Substitutions in a minibinder against a PIN domain-containing protein

The target was a PIN domain-containing protein from Candidatus Gottesmanbacteria.

Target sequence: MMIISGKKYLLDTNILVYSQDKKSAKHKRTLEIIDDLEEKASTIFLTVQNLLEYSAVFSRHFKISKKEIAKDLDLFSQRSNLRVLYPNEAVFKSFISLMNSEPKIYVYDLFLVAYMKTYKIKTIISDDTDFEEIKDIEVLNPF

Starting binder sequence: PPPSIREYEAFFEFVEENPEFLREIARLPDGQERLVEIYRFFRDYHKYLIRTGKDPERAAQVRELLDQILDLLEEIHERQ

Computed backbone of the complex, before any changes:
Amino acid sequence: MMIISGKKYLLDTNILVYSQDKKSAKHKRTLEIIDDLEEKASTIFLTVQNLLEYSAVFSRHFKISKKEIAKDLDLFSQRSNLRVLYPNEAVFKSFISLMNSEPKIYVYDLFLVAYMKTYKIKTIISDDTDFEEIKDIEVLNPF
Amino acid sequence: PPPSIREYEAFFEFVEENPEFLREIARLPDGQERLVEIYRFFRDYHKYLIRTGKDPERAAQVRELLDQILDLLEEIHERQ
């Protein structure tokens, strides 16, 4: 499964975490897929939710200062092929619809899917198998 | 060898002075490949500008250009 130029990809929070955790066994491969996305001129999408989850992981589990985390967020936003998605009324309405149609799936995953449907992003890069159960979403697991 | 600063500036100014250029490239049979190459050129310029921090206005202008190239590539992909 290869990165396609011009295709839109949402990056799951765990992938972003692996990219900054040099001790993760998945770190090196994560950097390779991110480099491939950049070389292929493919847009990486992150949501405000992903950035919040990232911040929580690094502040609570890695004990990184908020000042350092804020610097990471600034650097992500400055990356040449990365766009941050904000919630709006359409995302929220899509989320409510998904909660009704997908009662078994974790609400944080459903909120990401709501962004994907609203912004017409069909592929998520993730190692979480829960996304594989959602219709019309392609999961790219780089590991 | 990597482009000089003068080469980055010259091509950026050319694209700004010729607003139809990128869309004309997009219409070529090999437009996708050409736009990826142009993207990589300006990606490197953008990285230089961010790294040095000396010209934030130009960094913002180049970022907007990169977004335009990414949008064109998305249009091409969606037609396929």

All structures and changes in binding were computed, and none was checked by experiment.

1. The starting design, as template, received K47N+R63W. K47 in helix 3 had formed a salt bridge with target E38, and R63 in helix 4 had hydrogen-bonded to the backbone of target S77 and L82. According to the structural model, binding was essentially unaffected, and the template stayed. N47 made no lasting contact, while W63 rested against target R83, perhaps offsetting the lost polar interactions.

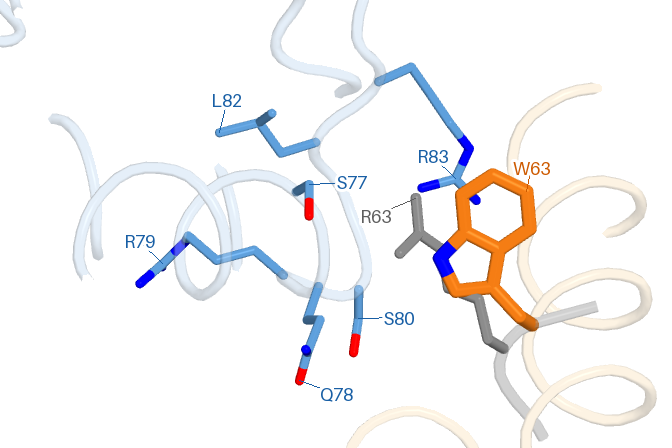
R63W near target S77, L82 and R83, with the old side chain gray, the new one orange and target residues blue. Here and below, any dashes link polar atoms that lie close in one sampled model; the text counts only contacts that most of the models share.

2. Y39N replaced a helix 3 tyrosine that had lain against target loop residue A41. The variant was predicted to bind far less readily and was dropped. It could not be placed reliably on the target, suggesting that a small amide could not replace the ring's broad packing surface.

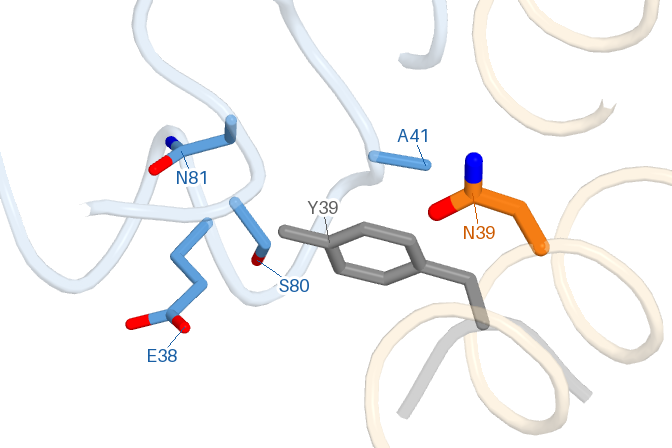
Y39N with target E38, A41, S80 and N81.

3. E74Y altered a helix 4 glutamate that had touched target K8 and hydrogen-bonded to target T43, both strand residues. The substitution was expected to raise affinity, and the variant became the template. Y74 gave up the hydrogen bond but still met K8, whose hydrocarbon stem may suit a less polar neighbor. Binder Y39 also gained contacts with target E38 and N81.

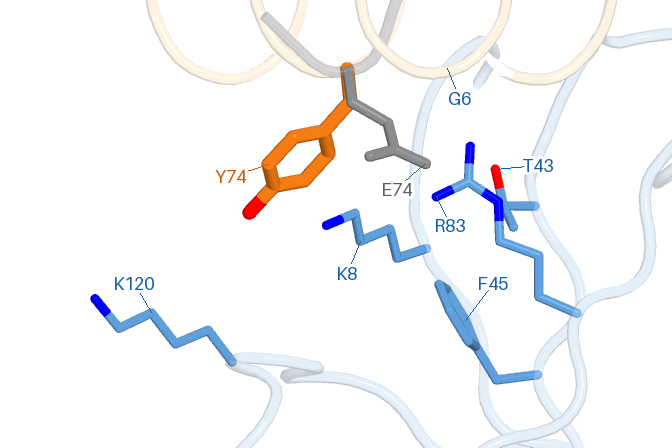
E74Y with target K8, T43 and their neighbors.

4. R63N shortened the arginine that had hydrogen-bonded to the backbone of target S77, R79 and L82. Under this substitution, computed affinity moved downward, and the template was kept. N63 only grazed target R83. Since uncharged tryptophan had been tolerated in variant 1, insufficient reach seemed a likelier cause than lost charge alone.

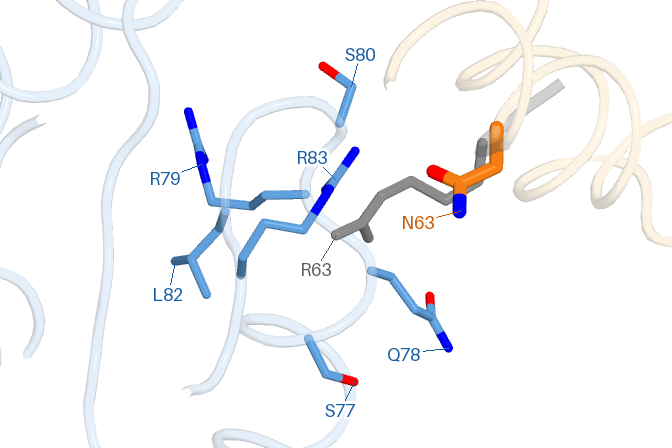
R63N beside target residues S77 to S80, L82 and R83.

5. H46Y exchanged a helix 3 histidine that had both touched and hydrogen-bonded to target loop residue S80. The model showed little change in binding, and the substitution was not adopted. Y46 still leaned on S80 but hydrogen-bonded to the backbone of target Q78, apparently an even trade.

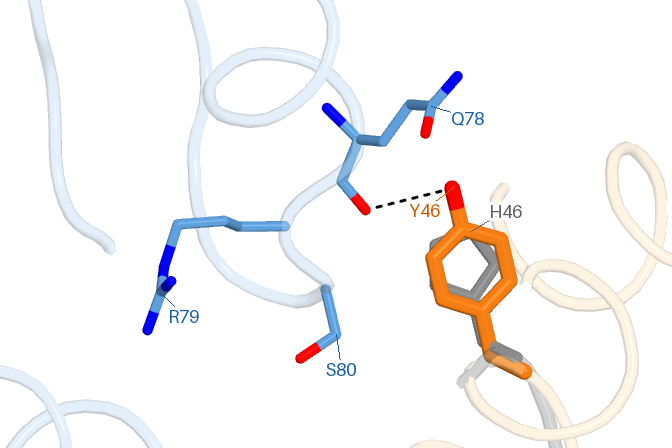
H46Y with target Q78, R79 and S80.

6. R43H replaced a helix 3 arginine that had formed salt bridges with target E38 and E39 and lain against E38 and S80. The binder was now predicted to bind much less readily, so R43 stayed. H43 hydrogen-bonded to E38 and S80, but the salt bridges were gone. A shorter, mostly neutral side chain was probably a poor match for the adjacent acids of this target helix.

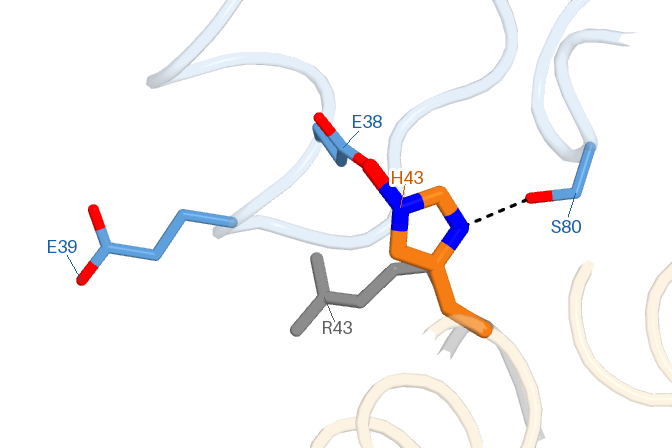
R43H with target E38, E39 and S80.

7. L73F+E78I changed helix 4, where L73 had only brushed target G6 and A41, and E78 had paired with target K122. The combination was expected to lower affinity sharply and was discarded. No dependable bound arrangement emerged. Added bulk or the lost salt bridge could have been responsible, and this variant alone could not distinguish them.

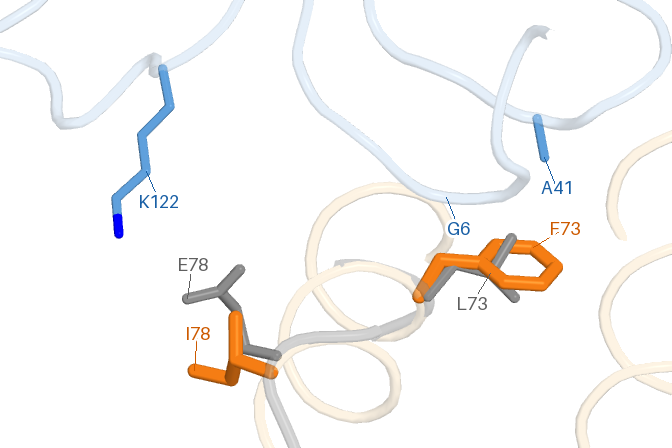
L73F+E78I with target G6, A41 and K122.

8. H46L again replaced the histidine that had touched and hydrogen-bonded to target S80. Predicted affinity hardly moved, and the template was unchanged. L46 covered S80 without a hydrogen bond, while binder Y39 acquired one to that serine. Together with variant 5, this suggested that several kinds of side chain could serve at position 46.

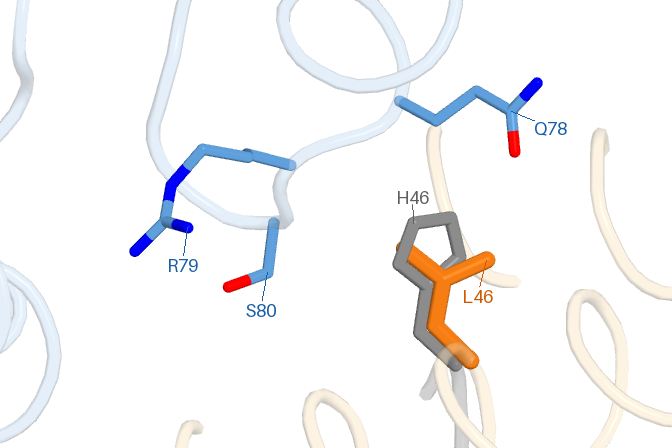
H46L with target Q78, R79 and S80.

9. R40E+E78D reversed a charge in helix 3 and shortened an acid in helix 4. R40 had formed a salt bridge and a backbone hydrogen bond with target E39, and E78 had paired with target K122. In the model, binding decreased greatly, and neither substitution was kept. The complex had no trustworthy geometry. Repulsion between binder E40 and target E39 was plausible, although E78D may have contributed.

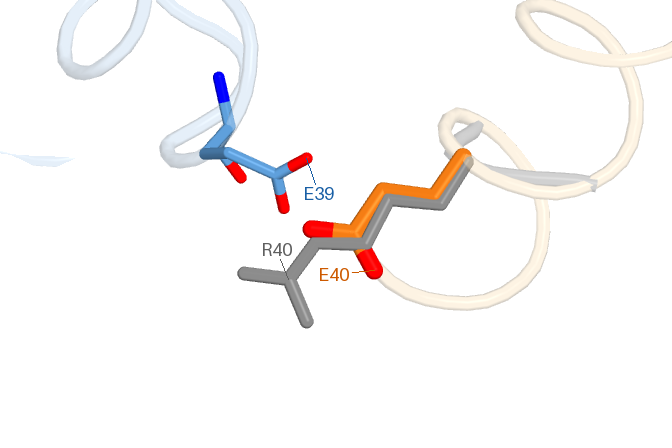
R40E and target E39, with the variant superimposed on the earlier design's pose.

10. Y39Q removed the tyrosine that by then packed against target A41 and N81 and hydrogen-bonded to the backbone of target E38. Far poorer binding was predicted, and Y39 was retained. As with asparagine, the binder found no convincing placement. A longer amide thus did not help, which pointed again to the ring.

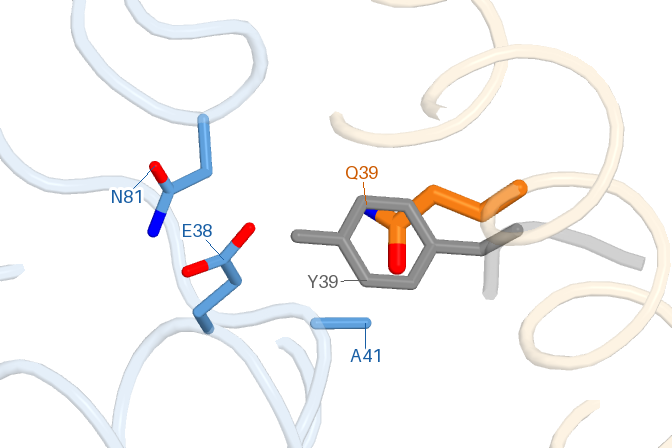
Y39Q with target E38, A41 and N81.

11. L73F alone enlarged the leucine that had lain just within reach of target G6 and A41. It was expected to reduce affinity severely and was rejected. F73 pressed against both residues, but binder Y39, R43 and H77 lost contacts with target N81, E38 and K7, respectively. The ring may have wedged the surfaces apart, and could by itself have accounted for variant 7.

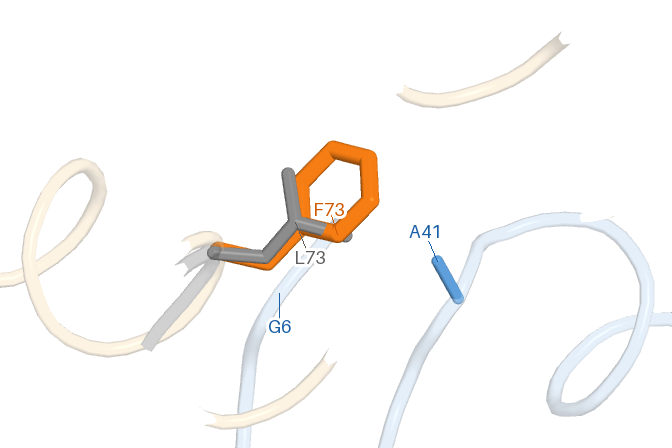
L73F with target G6 and A41.

12. Q32F replaced a helix 3 glutamine that had made only glancing contact with target loop residue S5. Computed affinity stayed about level, and the template stood. F32 settled against S5, but a small polar residue presumably offered the ring little hydrophobic surface to bury.

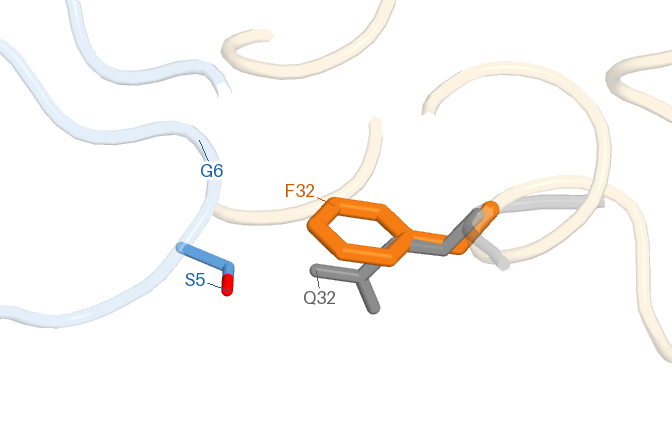
Q32F with target S5 and G6.

13. D71S removed a helix 4 salt bridge to target R83. According to the model, binding was much the same, and D71 remained. S71 had no persistent partner, and binder D67 lost some contact with R83 while binder R63 gained some. The bridge appeared dispensable, possibly because D67 still supplied a negative charge.

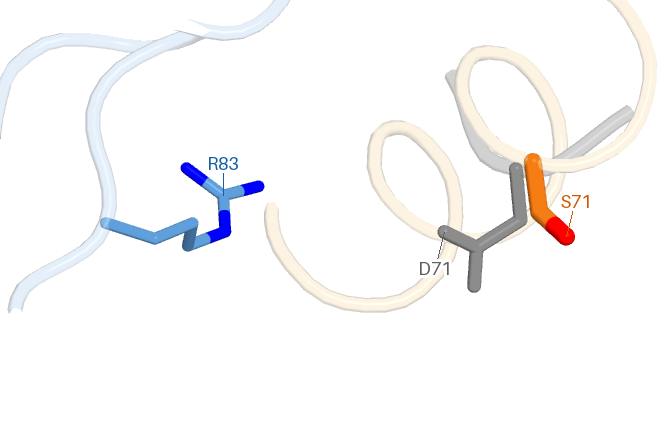
D71S with target R83.

14. R43K+L70K placed lysines in helices 3 and 4. R43 had bridged to target E38 and E39, and L70 had packed against target A41 and N81. The variant was predicted to bind far less readily and was set aside. Its position on the target was uncertain. K70 may have put a charge into a nonpolar contact, or K43 may have lacked arginine's hydrogen-bonding geometry; the effects were not separated.

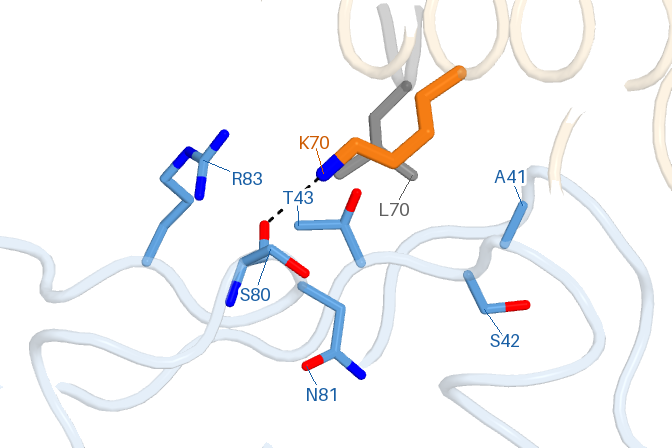
L70K with target A41, N81 and nearby residues.

15. R63K replaced the arginine that had hydrogen-bonded to the backbone of target S77, R79 and L82. The substitution was expected to increase affinity and was carried into the template. K63 kept the bond to L82 and lay against target S80. Lysine preserved the reach that asparagine lacked, and its smaller tip may have fitted this loop better, although the contacts did not clearly explain the gain.

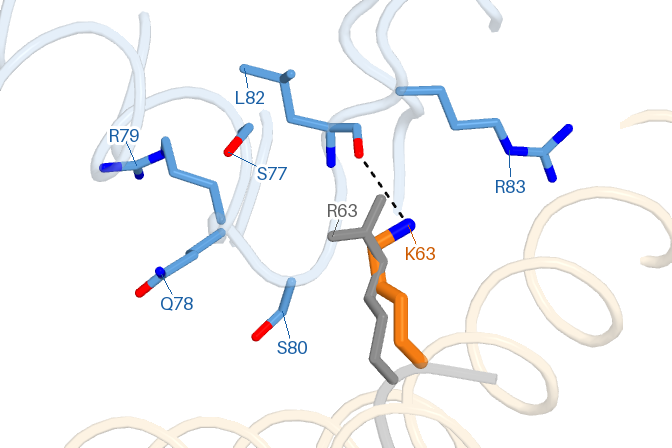
R63K with target S80, L82 and surrounding residues.

16. D67N+Y74I altered helix 4. D67 had engaged target R83 through packing, a backbone hydrogen bond and a salt bridge, while Y74 had rested on target K8. Modelled affinity moved upward, and this variant became the template. N67 kept all but the salt bridge, and I74 still met K8. Binder V36 and R40 gained packing against target A41 and E39, respectively. The helices may have seated more closely, but neither substitution could be credited individually.

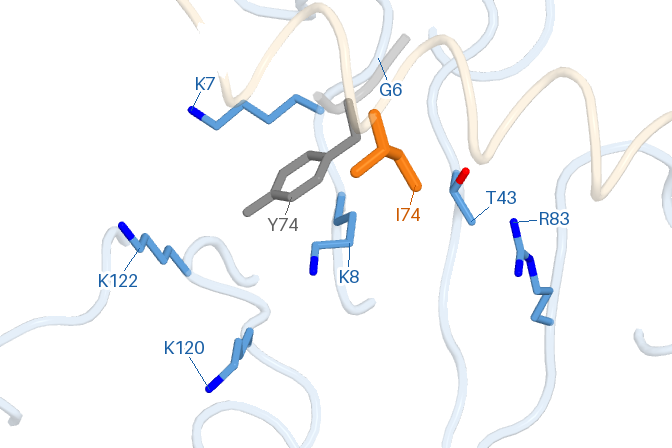
Y74I with target K8, T43 and nearby residues.

17. A10D introduced a charge in helix 1, where the alanine had made no stable contact with the target. The model left binding essentially unaffected, and the substitution was not retained. D10 likewise touched nothing on the target, so the position was probably too remote to matter.

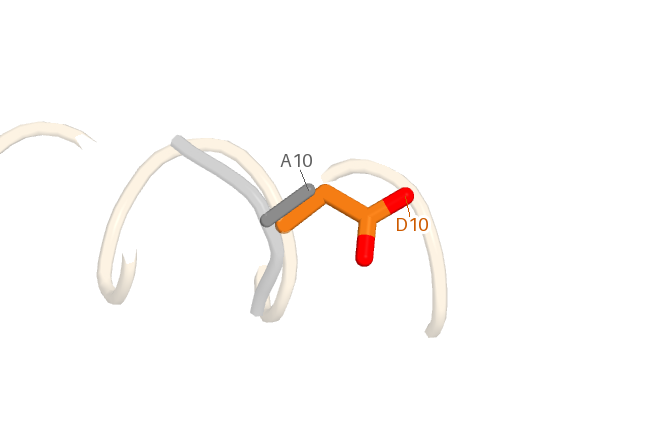
A10D, with no target residue near enough to be drawn.

18. L66R replaced a helix 4 leucine that had packed against target S80. The variant was predicted to bind much less readily, and L66 was kept. R66 still touched S80 and added a hydrogen bond to its backbone, but binder Y39 lost its contacts with target E38 and N81. The long, charged side chain probably disturbed the neighboring packing.

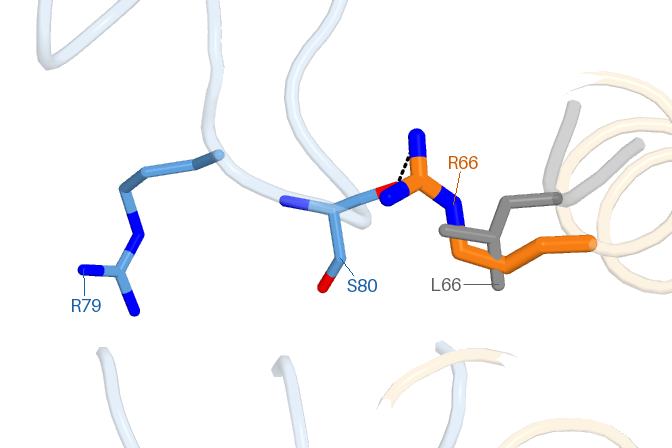
L66R with target R79 and S80.

The best design was variant 16, which differed from the start by R63K+D67N+E74I. It had a confidently modelled interface and was predicted to bind far better than the starting design.

Final binder sequence: PPPSIREYEAFFEFVEENPEFLREIARLPDGQERLVEIYRFFRDYHKYLIRTGKDPERAAQVKELLNQILDLLIEIHERQ

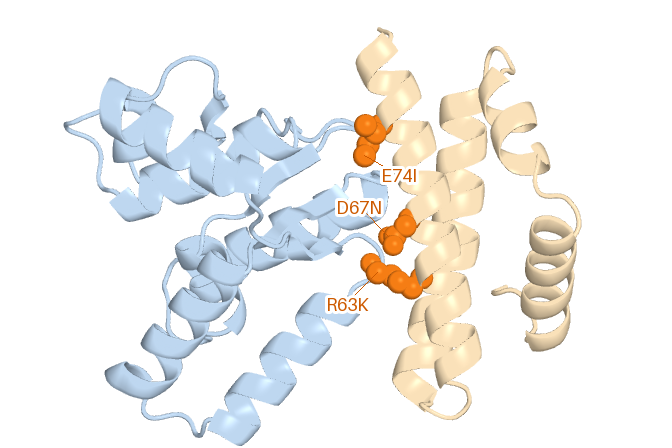
The final complex, with the target pale blue, the binder pale orange and side chains differing from the start as orange spheres.

The predictions favored a binder whose helices 3 and 4 covered the target's E38 to A41 and R79 to R83 segments and reached K8. Helix 3 needed the aromatic Y39 against target A41 and N81, and arginine at 43 facing target E38 and E39. R40 also faced E39, though it was never changed alone. In helix 4, the predictions favored lysine at 63 against the target backbone, leucine at 66 and 73, and tyrosine or isoleucine at 74 against target K8, the latter tested only with N67. Binder L70 appeared worth keeping, on evidence from a paired substitution.

Binder positions 10, 32, 46 and 71 tolerated the substitutions tried, as did 47 alongside R63W. The predictions argued against amides at 39, histidine at 43, a short side chain at 63, arginine at 66, phenylalanine at 73 and, less certainly, an acid at 40 or lysine at 70. A new contact did not ensure better predicted binding, particularly when neighboring residues lost theirs.